Fitting a nanobody to the surface of CheY

A binder for this site on the chemotaxis protein CheY, from a Candidatus Lokiarchaeota archaeon, faces mixed chemistry. Greasy side chains lie among positively charged lysines and polar loop backbone, so covering the surface means displacing water without stranding the groups it solvates. Every structure and verdict here comes from computation rather than measurement.

The target sequence: MILVSVFIVEDDKSIQTLYKKFLDLYGFEVAGTASNGEEAVQKFKAFERKPDIILMDHRMPVKDGLKATKEILSIEQNANIIFASADKTVKQEALKLGILGFLEKPFSLEVLIEYIKNMATHKHI

The starting nanobody, numbered sequentially rather than by an antibody scheme: QLQLVESGGGLVQAGGSMRLSCAASRNIIDYLVGWHRQAPGKQRELVAKIIYVRTDYADSVKGRFTISRDNTKNTVYLQMNSLKVEDTAVYYCAAYNFPSGEEYWGQGTQVTVSS

Computed backbone of the complex, before any changes:
Amino acid sequence: MILVSVFIVEDDKSIQTLYKKFLDLYGFEVAGTASNGEEAVQKFKAFERKPDIILMDHRMPVKDGLKATKEILSIEQNANIIFASADKTVKQEALKLGILGFLEKPFSLEVLIEYIKNMATHKHI
Amino acid sequence: QLQLVESGGGLVQAGGSMRLSCAASRNIIDYLVGWHRQAPGKQRELVAKIIYVRTDYADSVKGRFTISRDNTKNTVYLQMNSLKVEDTAVYYCAAYNFPSGEEYWGQGTQVTVSS
């Protein structure tokens, strides 16, 4: 059985760990983690099997979420990116890039898990 | 709480075109919106869906149907070209909110394609 895989891009290690724990608990595979947008792009290129969903934070050192999102979508235009940000000024730009979802911080882990479940299994409305 | 109203259906000859509209009673920018159809005696099937700028289509309609949205009017459209008799069905608009799991449906609009 192949689990739905999630690539976590988040510069805060405590939040990464919390995401990993919740995703594991709810039956998702963590394909990997990245702590900034540059690491995210490089790891994305290196995956032999691309992650099913990318959880992308915006404010990160080296390369932010918008820039990383643009680069990843240029590599794989159907990448399923959930963009998570407290910075609502970037929402419209992120939507135009072709993200699949936008989560405004703060959000509960239960909301995140439900979002991922619904995206992963939604073939019918 | 959210109402969806389909319009634009009717009778059209095979090879013709028709545009359906799905008007929402409030902002649906963050909703996955889809067009579904149900022919008599058949199961309801997804035809096309849109979320933000991303679209997807059933194989049977690719190249013939186009889904689009106008967020200033809270409206999603289905442009149907090169219509076939097998496209005859009741067409339903549905809106789905990923974070909440909320799902809303319109009442449907009949599309009849005659040969």
């Amino acid at each position: 059985m192949i689990l739905v895989s999630v690539f976590i891009v988040e510069d805060d290690k405590s939040i990464q760990t919390l995401y990993k724990k919740f995703l594991d608990l709810y039956g998702f595979e963590v394909a990997g983690t990245a702590s900034n947008g540059e690491e995210a792009v490089q790891k994305f290129k290196a995956f032999e099997r691309k992650p099913d969903i990318i959880l992308m934070d915006h404010r990160m050192p080296v390369k932010d979420g918008l820039k990383a999102t643009k680069e990843i979508l240029s590599i794989e235009q159907n990448a399923n990116i959930i963009f998570a940000s407290a910075d609502k000024t970037v929402k419209q730009e992120a939507l135009k890039l072709g993200i699949l979802g936008f989560l405004e911080k703060p959000f509960s882990l239960e909301v995140l898990i439900e979002y991922i479940k619904n995206m992963a299994t939604h073939k019918h409305i | 709480q959210l109402q969806l109203v389909e319009s634009g259906g009717g009778l059209v000859q095979a090879g013709g075109s028709m545009r359906l509209s799905c008007a929402a009673s409030r902002n649906i920018i963050d909703y996955l919106v889809g067009w579904h159809r149900q022919a008599p005696g058949k199961q309801r099937e997804l035809v096309a869906k849109i979320i933000y700028v991303r679209t997807d289509y059933a194989d049977s309609v690719k190249g013939r149907f186009t889904i689009s949205r106008d967020n200033t009017k809270n409206t999603v459209y289905l442009q149907m070209n090169s219509l076939k008799v097998e496209d005859t069905a009741v067409y339903y608009c549905a809106a789905y909110n990923f974070p909440s799991g909320e799902e809303y449906w319109g009442q449907g609009t009949q599309v009849t394609v005659s040969s």

The starting nanobody, our initial lead, uses all three binding loops. In CDR1, Asp30 pairs with target Lys91. In CDR2, Tyr52 and Arg54 meet the region around target Leu100, while CDR3 lies along the target helix bearing Tyr115 and His122. All mutations are in the binder, and each design is built from and compared with the current lead.

Does Phe98Val/Glu103Ala reduce affinity for the target? Yes, predicted affinity falls sharply. In CDR3, Phe98 rests against target Tyr115, Asn118, Met119 and His122, whereas Glu103 has no stable partner. The variant cannot be placed reliably on CheY. Valine may be too small to replace the ring, though either mutation could contribute.

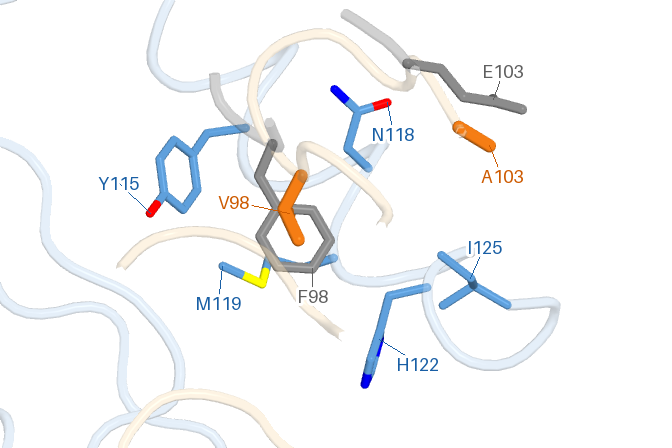
Phe98Val/Glu103Ala, with old side chains in gray, new ones in orange, and target residues including Tyr115 and Met119 in blue. Dashes in these pictures mark polar contacts in a single prediction; the text counts only contacts that most of the models share.

Is Arg54Asp/Gly101Glu likely to make the binder stickier? No, it is predicted to be far less sticky, with no dependable binding position. Arg54 hydrogen-bonds to target Asn80 and the backbone of Asn78 and Ala79, while the binder's Gly101, in CDR3, grazes target Asn118. Aspartate lacks arginine's reach and hydrogen-bond donors, a plausible part of the loss.

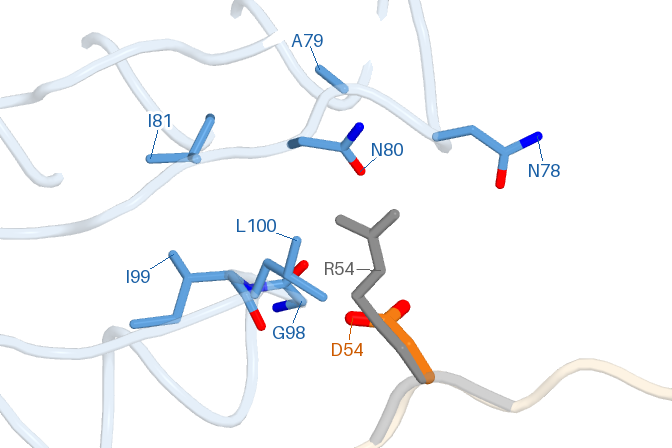
Arg54Asp, overlaid on the earlier design's pose, near target Asn78, Ala79 and Asn80.

Is Tyr31Met/Tyr52Phe a help, a hindrance or neither? A large hindrance to predicted binding, leaving the complex uncertain. Tyr31 in CDR1 makes no lasting contact, but Tyr52 lies against target Leu95, Leu100 and Gly101. Phenylalanine keeps that ring and loses only the hydroxyl, so these contacts do not explain the drop.

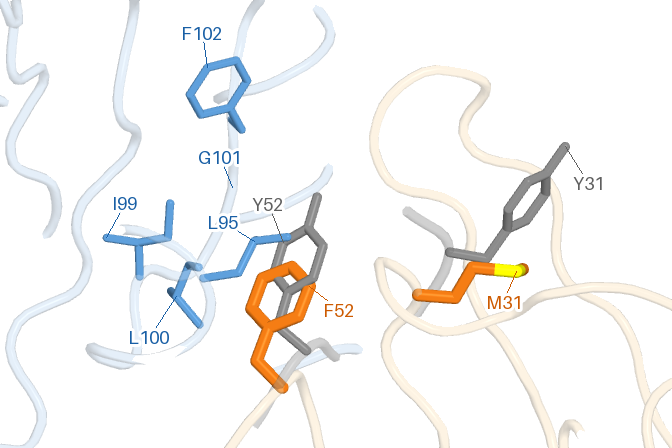
Tyr31Met/Tyr52Phe with target Leu95, Leu100 and Gly101.

Would you agree that Tyr52Ile makes a better binder than the current lead? The prediction disagrees: it is far worse, with no convincing fit. This lone mutation shows that position 52 matters. Isoleucine is greasy but branched, suggesting that the patch around target Leu95 and Leu100 needs more than hydrophobicity.

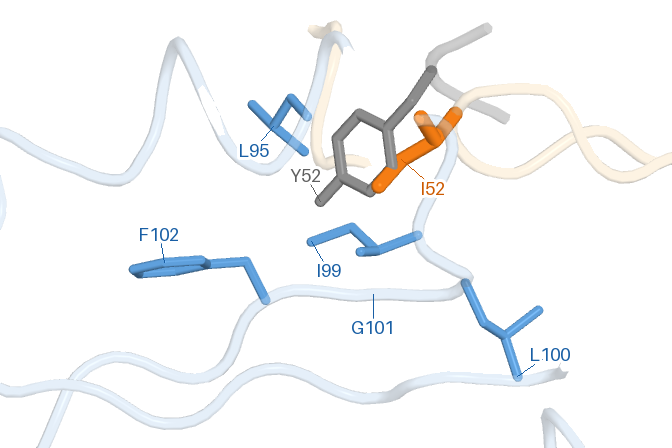
Tyr52Ile beside target Leu95, Ile99 and Leu100.

Does Val33His/Arg54Phe weaken binding? Yes, predicted affinity drops steeply, and the binder's placement becomes unclear. Val33 in CDR1 only brushes target Ile125. Phenylalanine cannot supply Arg54's hydrogen bonds to the target's Asn78 loop, although a bulkier, polar residue at 33 could also disturb the nanobody itself.

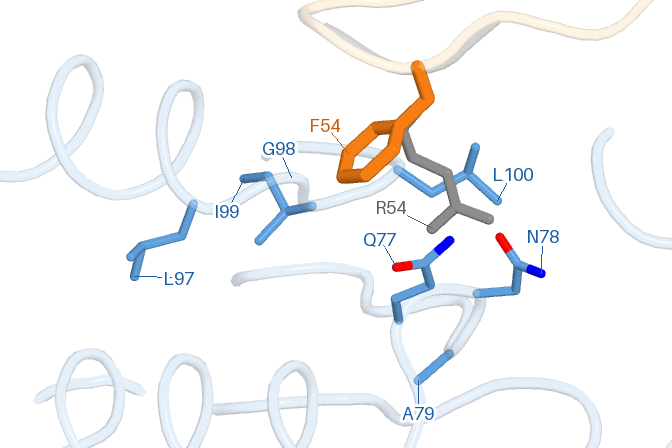
Arg54Phe, overlaid on the earlier design's pose, near target Asn78, Ala79 and Leu100.

Should Leu32Glu/Asp56Glu make the binder stickier? Yes, it is predicted to be stickier, and it becomes the current lead. In CDR1, Leu32 leans on target His122 and Ile125; its replacement hydrogen-bonds to His122 and forms a salt bridge with Lys123. In CDR2, the previously unengaged position 56 now reaches that lysine too. Binder Lys49 ends up near the same positive charge, a repulsion the two glutamates may offset.

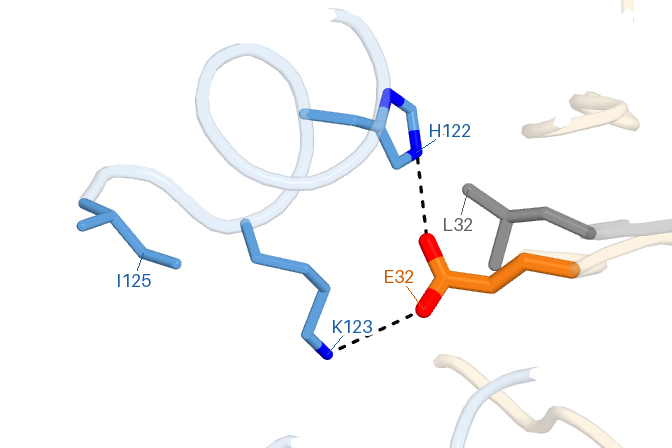
Leu32Glu with target His122, Lys123 and Ile125.

What is the verdict on Glu32Ile/Pro99Leu: help, hindrance or neither? A major hindrance to predicted binding, with no trustworthy arrangement of the complex. Isoleucine cannot make Glu32's polar bonds to target His122 and Lys123. Pro99 in CDR3 touches target Tyr115, and this pair alone cannot separate the two effects.

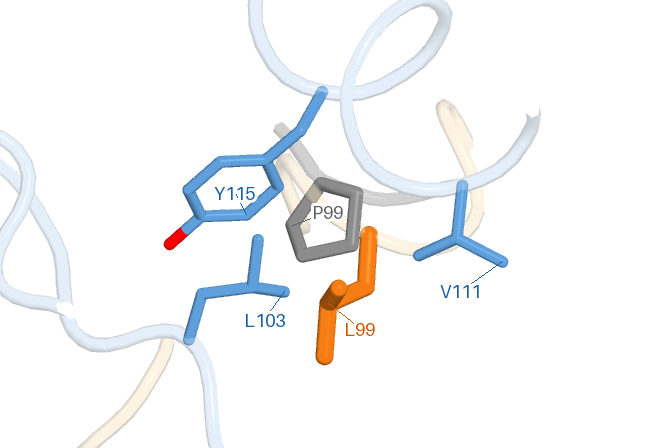
Pro99Leu near target Leu103, Val111 and Tyr115.

Suppose someone claims that Tyr52Phe/Val53Asn beats the current lead. Should we agree? No, modelled binding is far worse and its geometry unresolved. These CDR2 neighbors meet the target around Leu95 and Lys96, with Val53 against the lysine. Losing the hydroxyl, making position 53 polar, or both could be responsible.

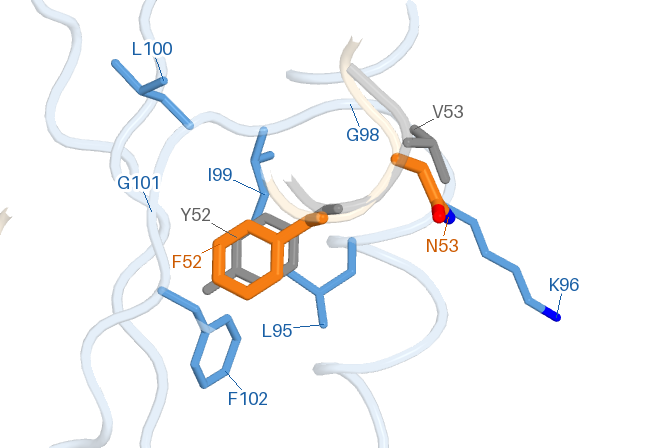
Tyr52Phe/Val53Asn with target Leu95, Lys96 and Leu100.

Does Tyr96His/Ser100Arg lower affinity? Yes, predicted affinity decreases. In CDR3, Tyr96 contacts target Asn118 and His122; histidine keeps only His122, adding a hydrogen bond to it. Arg100 loses serine's faint contact with Asn118. Elsewhere, the salt bridge from Glu56 to target Lys123 disappears, which may outweigh the new bond.

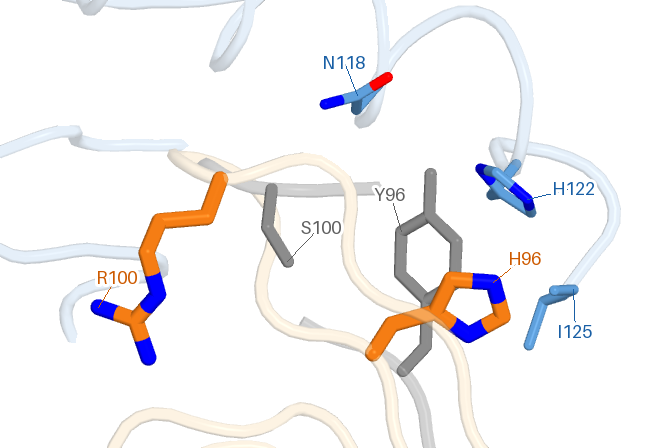
Tyr96His/Ser100Arg beside target Asn118 and His122.

Is Glu32Asp/Tyr96Leu likely to tighten the grip? No, the predicted grip is much weaker, and no clear binding mode emerges. Both original residues contact target His122. Shortening the acid while removing the aromatic ring may undermine that part of the interface from two sides.

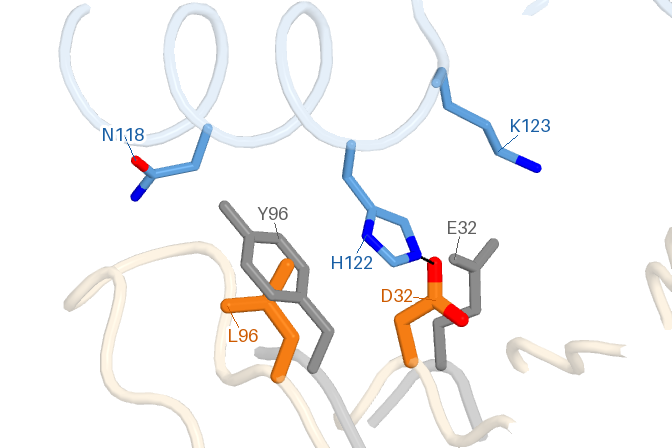
Glu32Asp/Tyr96Leu with target Asn118, His122 and Lys123.

Does Arg54Asn/Phe98Leu help, hinder or do neither? It greatly hinders predicted binding, leaving no reliable complex to inspect. Asparagine can donate hydrogen bonds but may fall short of the target's Asn78 loop. Leucine stays hydrophobic but lacks the broad face that Phe98 presents to target Tyr115 and Met119. Either loss could matter.

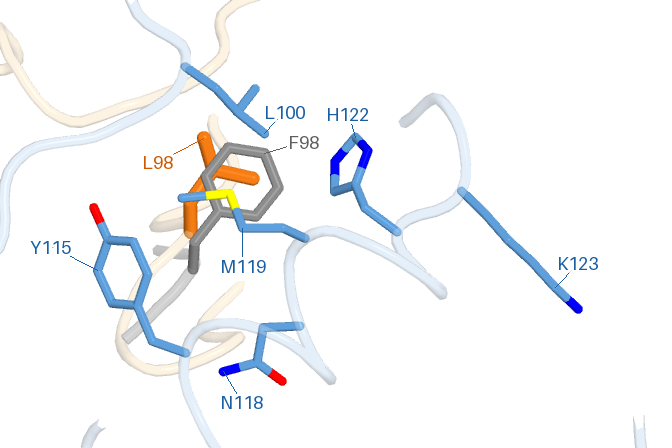
Phe98Leu among target Tyr115, Met119 and His122.

Is it fair to call Asp30Gly/Glu56Ser a better binder than the current lead? No, it is predicted to bind worse. The salt bridges from Asp30 to target Lys91 and from Glu56 to Lys123 both vanish, and Ser56 merely skims target Ile125. Phe98 gains contact with target Leu100, apparently too little compensation.

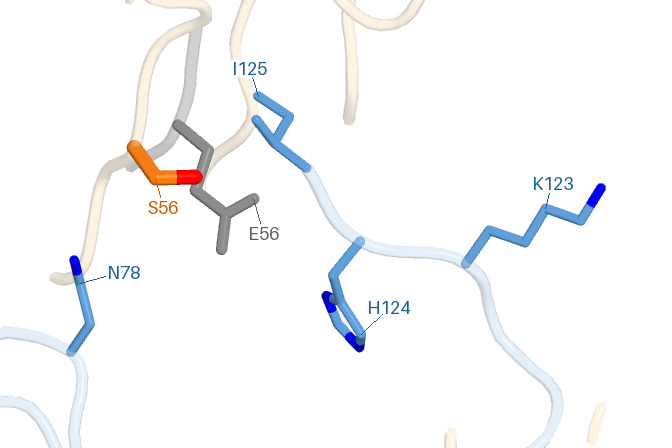
Glu56Ser near target Lys123 and Ile125.

Does Phe98Thr/Gly101Leu cost affinity? Yes, the predicted cost is large, and the binder's position is left in doubt. Small, polar threonine seems a poor substitute for a ring lying against target Tyr115 and Met119. Leucine also adds bulk where glycine just reaches target Asn118.

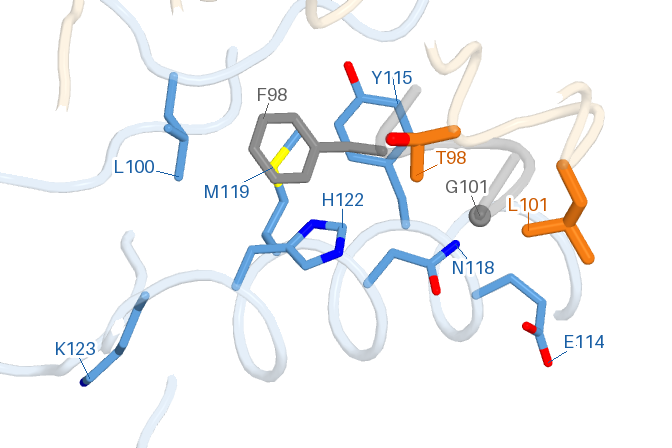
Phe98Thr/Gly101Leu with target Tyr115, Asn118 and Met119.

Is Pro99Leu alone likely to make the binder stickier? Yes, predicted binding improves, and this becomes the current lead. Leucine sits against target Tyr115 just as proline does, perhaps covering the ring better or freeing the loop's backbone. The result also points to Glu32Ile as the source of trouble in Glu32Ile/Pro99Leu.

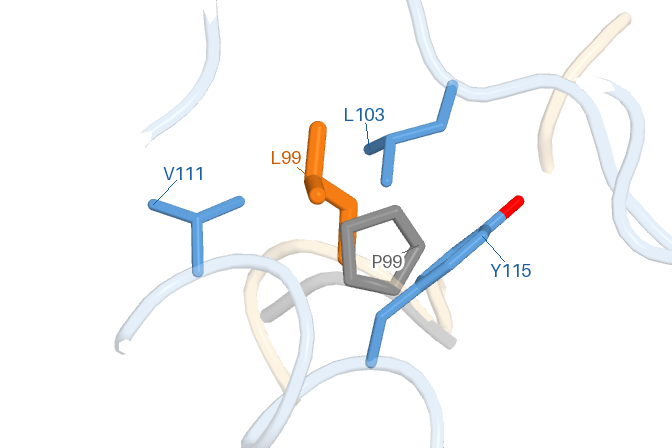
Pro99Leu beside target Leu103, Val111 and Tyr115.

Would Phe98His/Gly101Met be a help, a hindrance or neither? A hindrance to predicted binding. His98 retains contact with target Tyr115 and Met119 and the backbone hydrogen bond to Asn118, but loses His122 and Lys123, as does binder Glu32. Met101 still only grazes Asn118, while Glu103 picks up target Ile125. A flat ring seems to preserve part of phenylalanine's role.

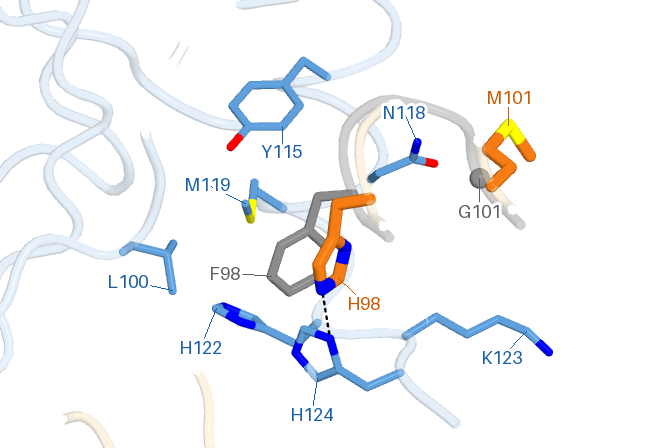
Phe98His/Gly101Met with target Tyr115, Met119, His122 and Lys123.

Would you accept that Tyr52Phe/Tyr96Ser outdoes the current lead? The prediction says no: binding is far worse, with no well-defined fit. Position 52 loses its hydroxyl near target Leu95 and Leu100, and position 96 loses the ring that meets target Asn118 and His122. Tyr52Phe looks suspect by now, but it has always come with another mutation.

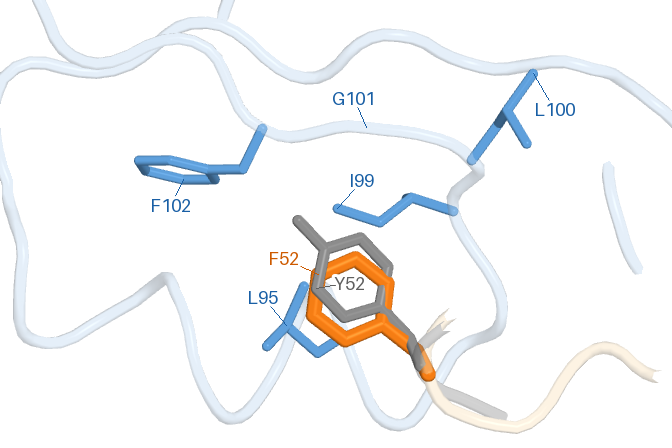
Tyr52Phe, overlaid on the earlier design's pose, near target Leu95 and Leu100.

Does Glu32Asp reduce affinity? Yes, predicted affinity plunges, and the variant has no assured placement. The charge is unchanged, but the side chain is one carbon shorter and may not reach target His122 and Lys123. Since leucine is tolerated here in the starting design, lost bonds seem only part of the story; aspartate may also bury a charge without a partner.

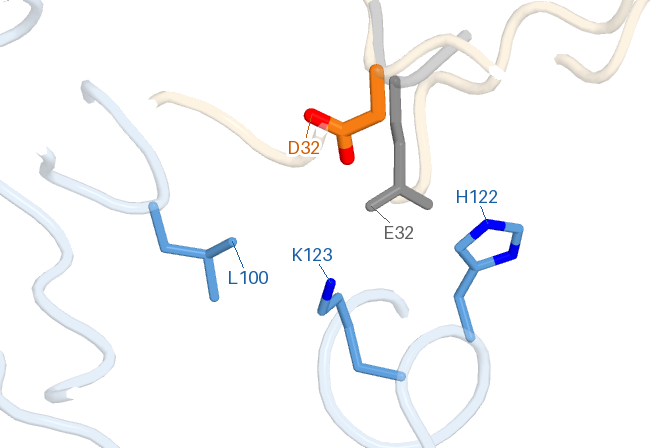
Glu32Asp, overlaid on the earlier design's pose, with target His122 and Lys123.

Can we expect Asn97Asp/Gly101Asn to be stickier? Yes, predicted binding strengthens, making it the current lead. In CDR3, Asn101 settles against target Asn118, which glycine only brushes, while position 97 has no steady contact before or after. Binder Ile51 gains target Leu100, as Arg54 releases Gly98 and Tyr96 releases Asn118. The interface seems to readjust, and neither mutation can take sole credit.

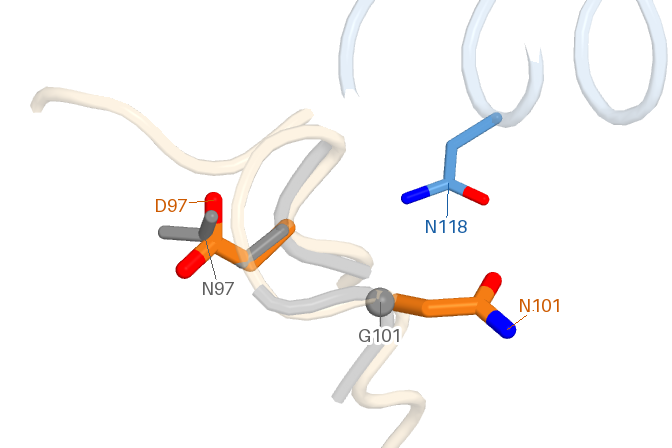
Asn97Asp/Gly101Asn with target Asn118.

That design is the best overall. It carries Leu32Glu/Asp56Glu/Asn97Asp/Pro99Leu/Gly101Asn and is predicted to bind far better than the start, with a confidently modelled interface.

Its sequence: QLQLVESGGGLVQAGGSMRLSCAASRNIIDYEVGWHRQAPGKQRELVAKIIYVRTEYADSVKGRFTISRDNTKNTVYLQMNSLKVEDTAVYYCAAYDFLSNEEYWGQGTQVTVSS

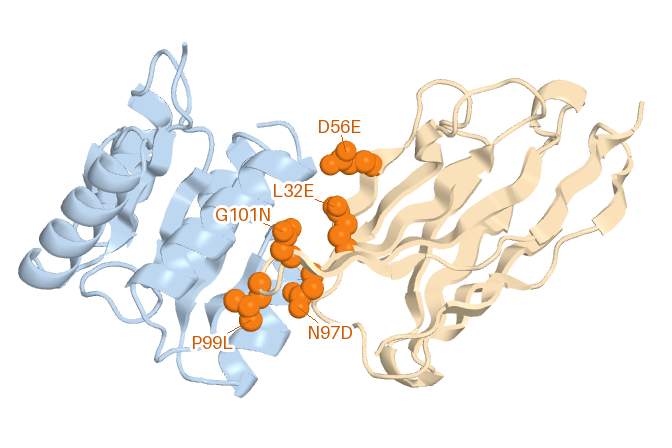
The final complex, with the target in pale blue, the binder in pale orange and side chains that differ from the start as orange spheres.

For this target, the predictions favor aromatic packing combined with long polar side chains. On the binder, that means Tyr52 against target Leu95 and Leu100, and Tyr96, Phe98 and Leu99 along the helix bearing Tyr115 and His122. Arg54 supplies hydrogen bonds around the target's Asn78 loop. Acids answer the target's lysines, with Asp30 at Lys91 and glutamates at 32 and 56 converging on Lys123. Asn101, beside target Asn118, is favored in combination with Asp97.

The clearest things to avoid are isoleucine at binder position 52 and aspartate or isoleucine at 32. Paired mutations also argue, less directly, against replacing Arg54, Tyr96 or Phe98, removing the Tyr52 hydroxyl, or stripping the acids at 30 and 56. Matching charge or greasiness is not enough in these predictions, because length and shape must suit the site too.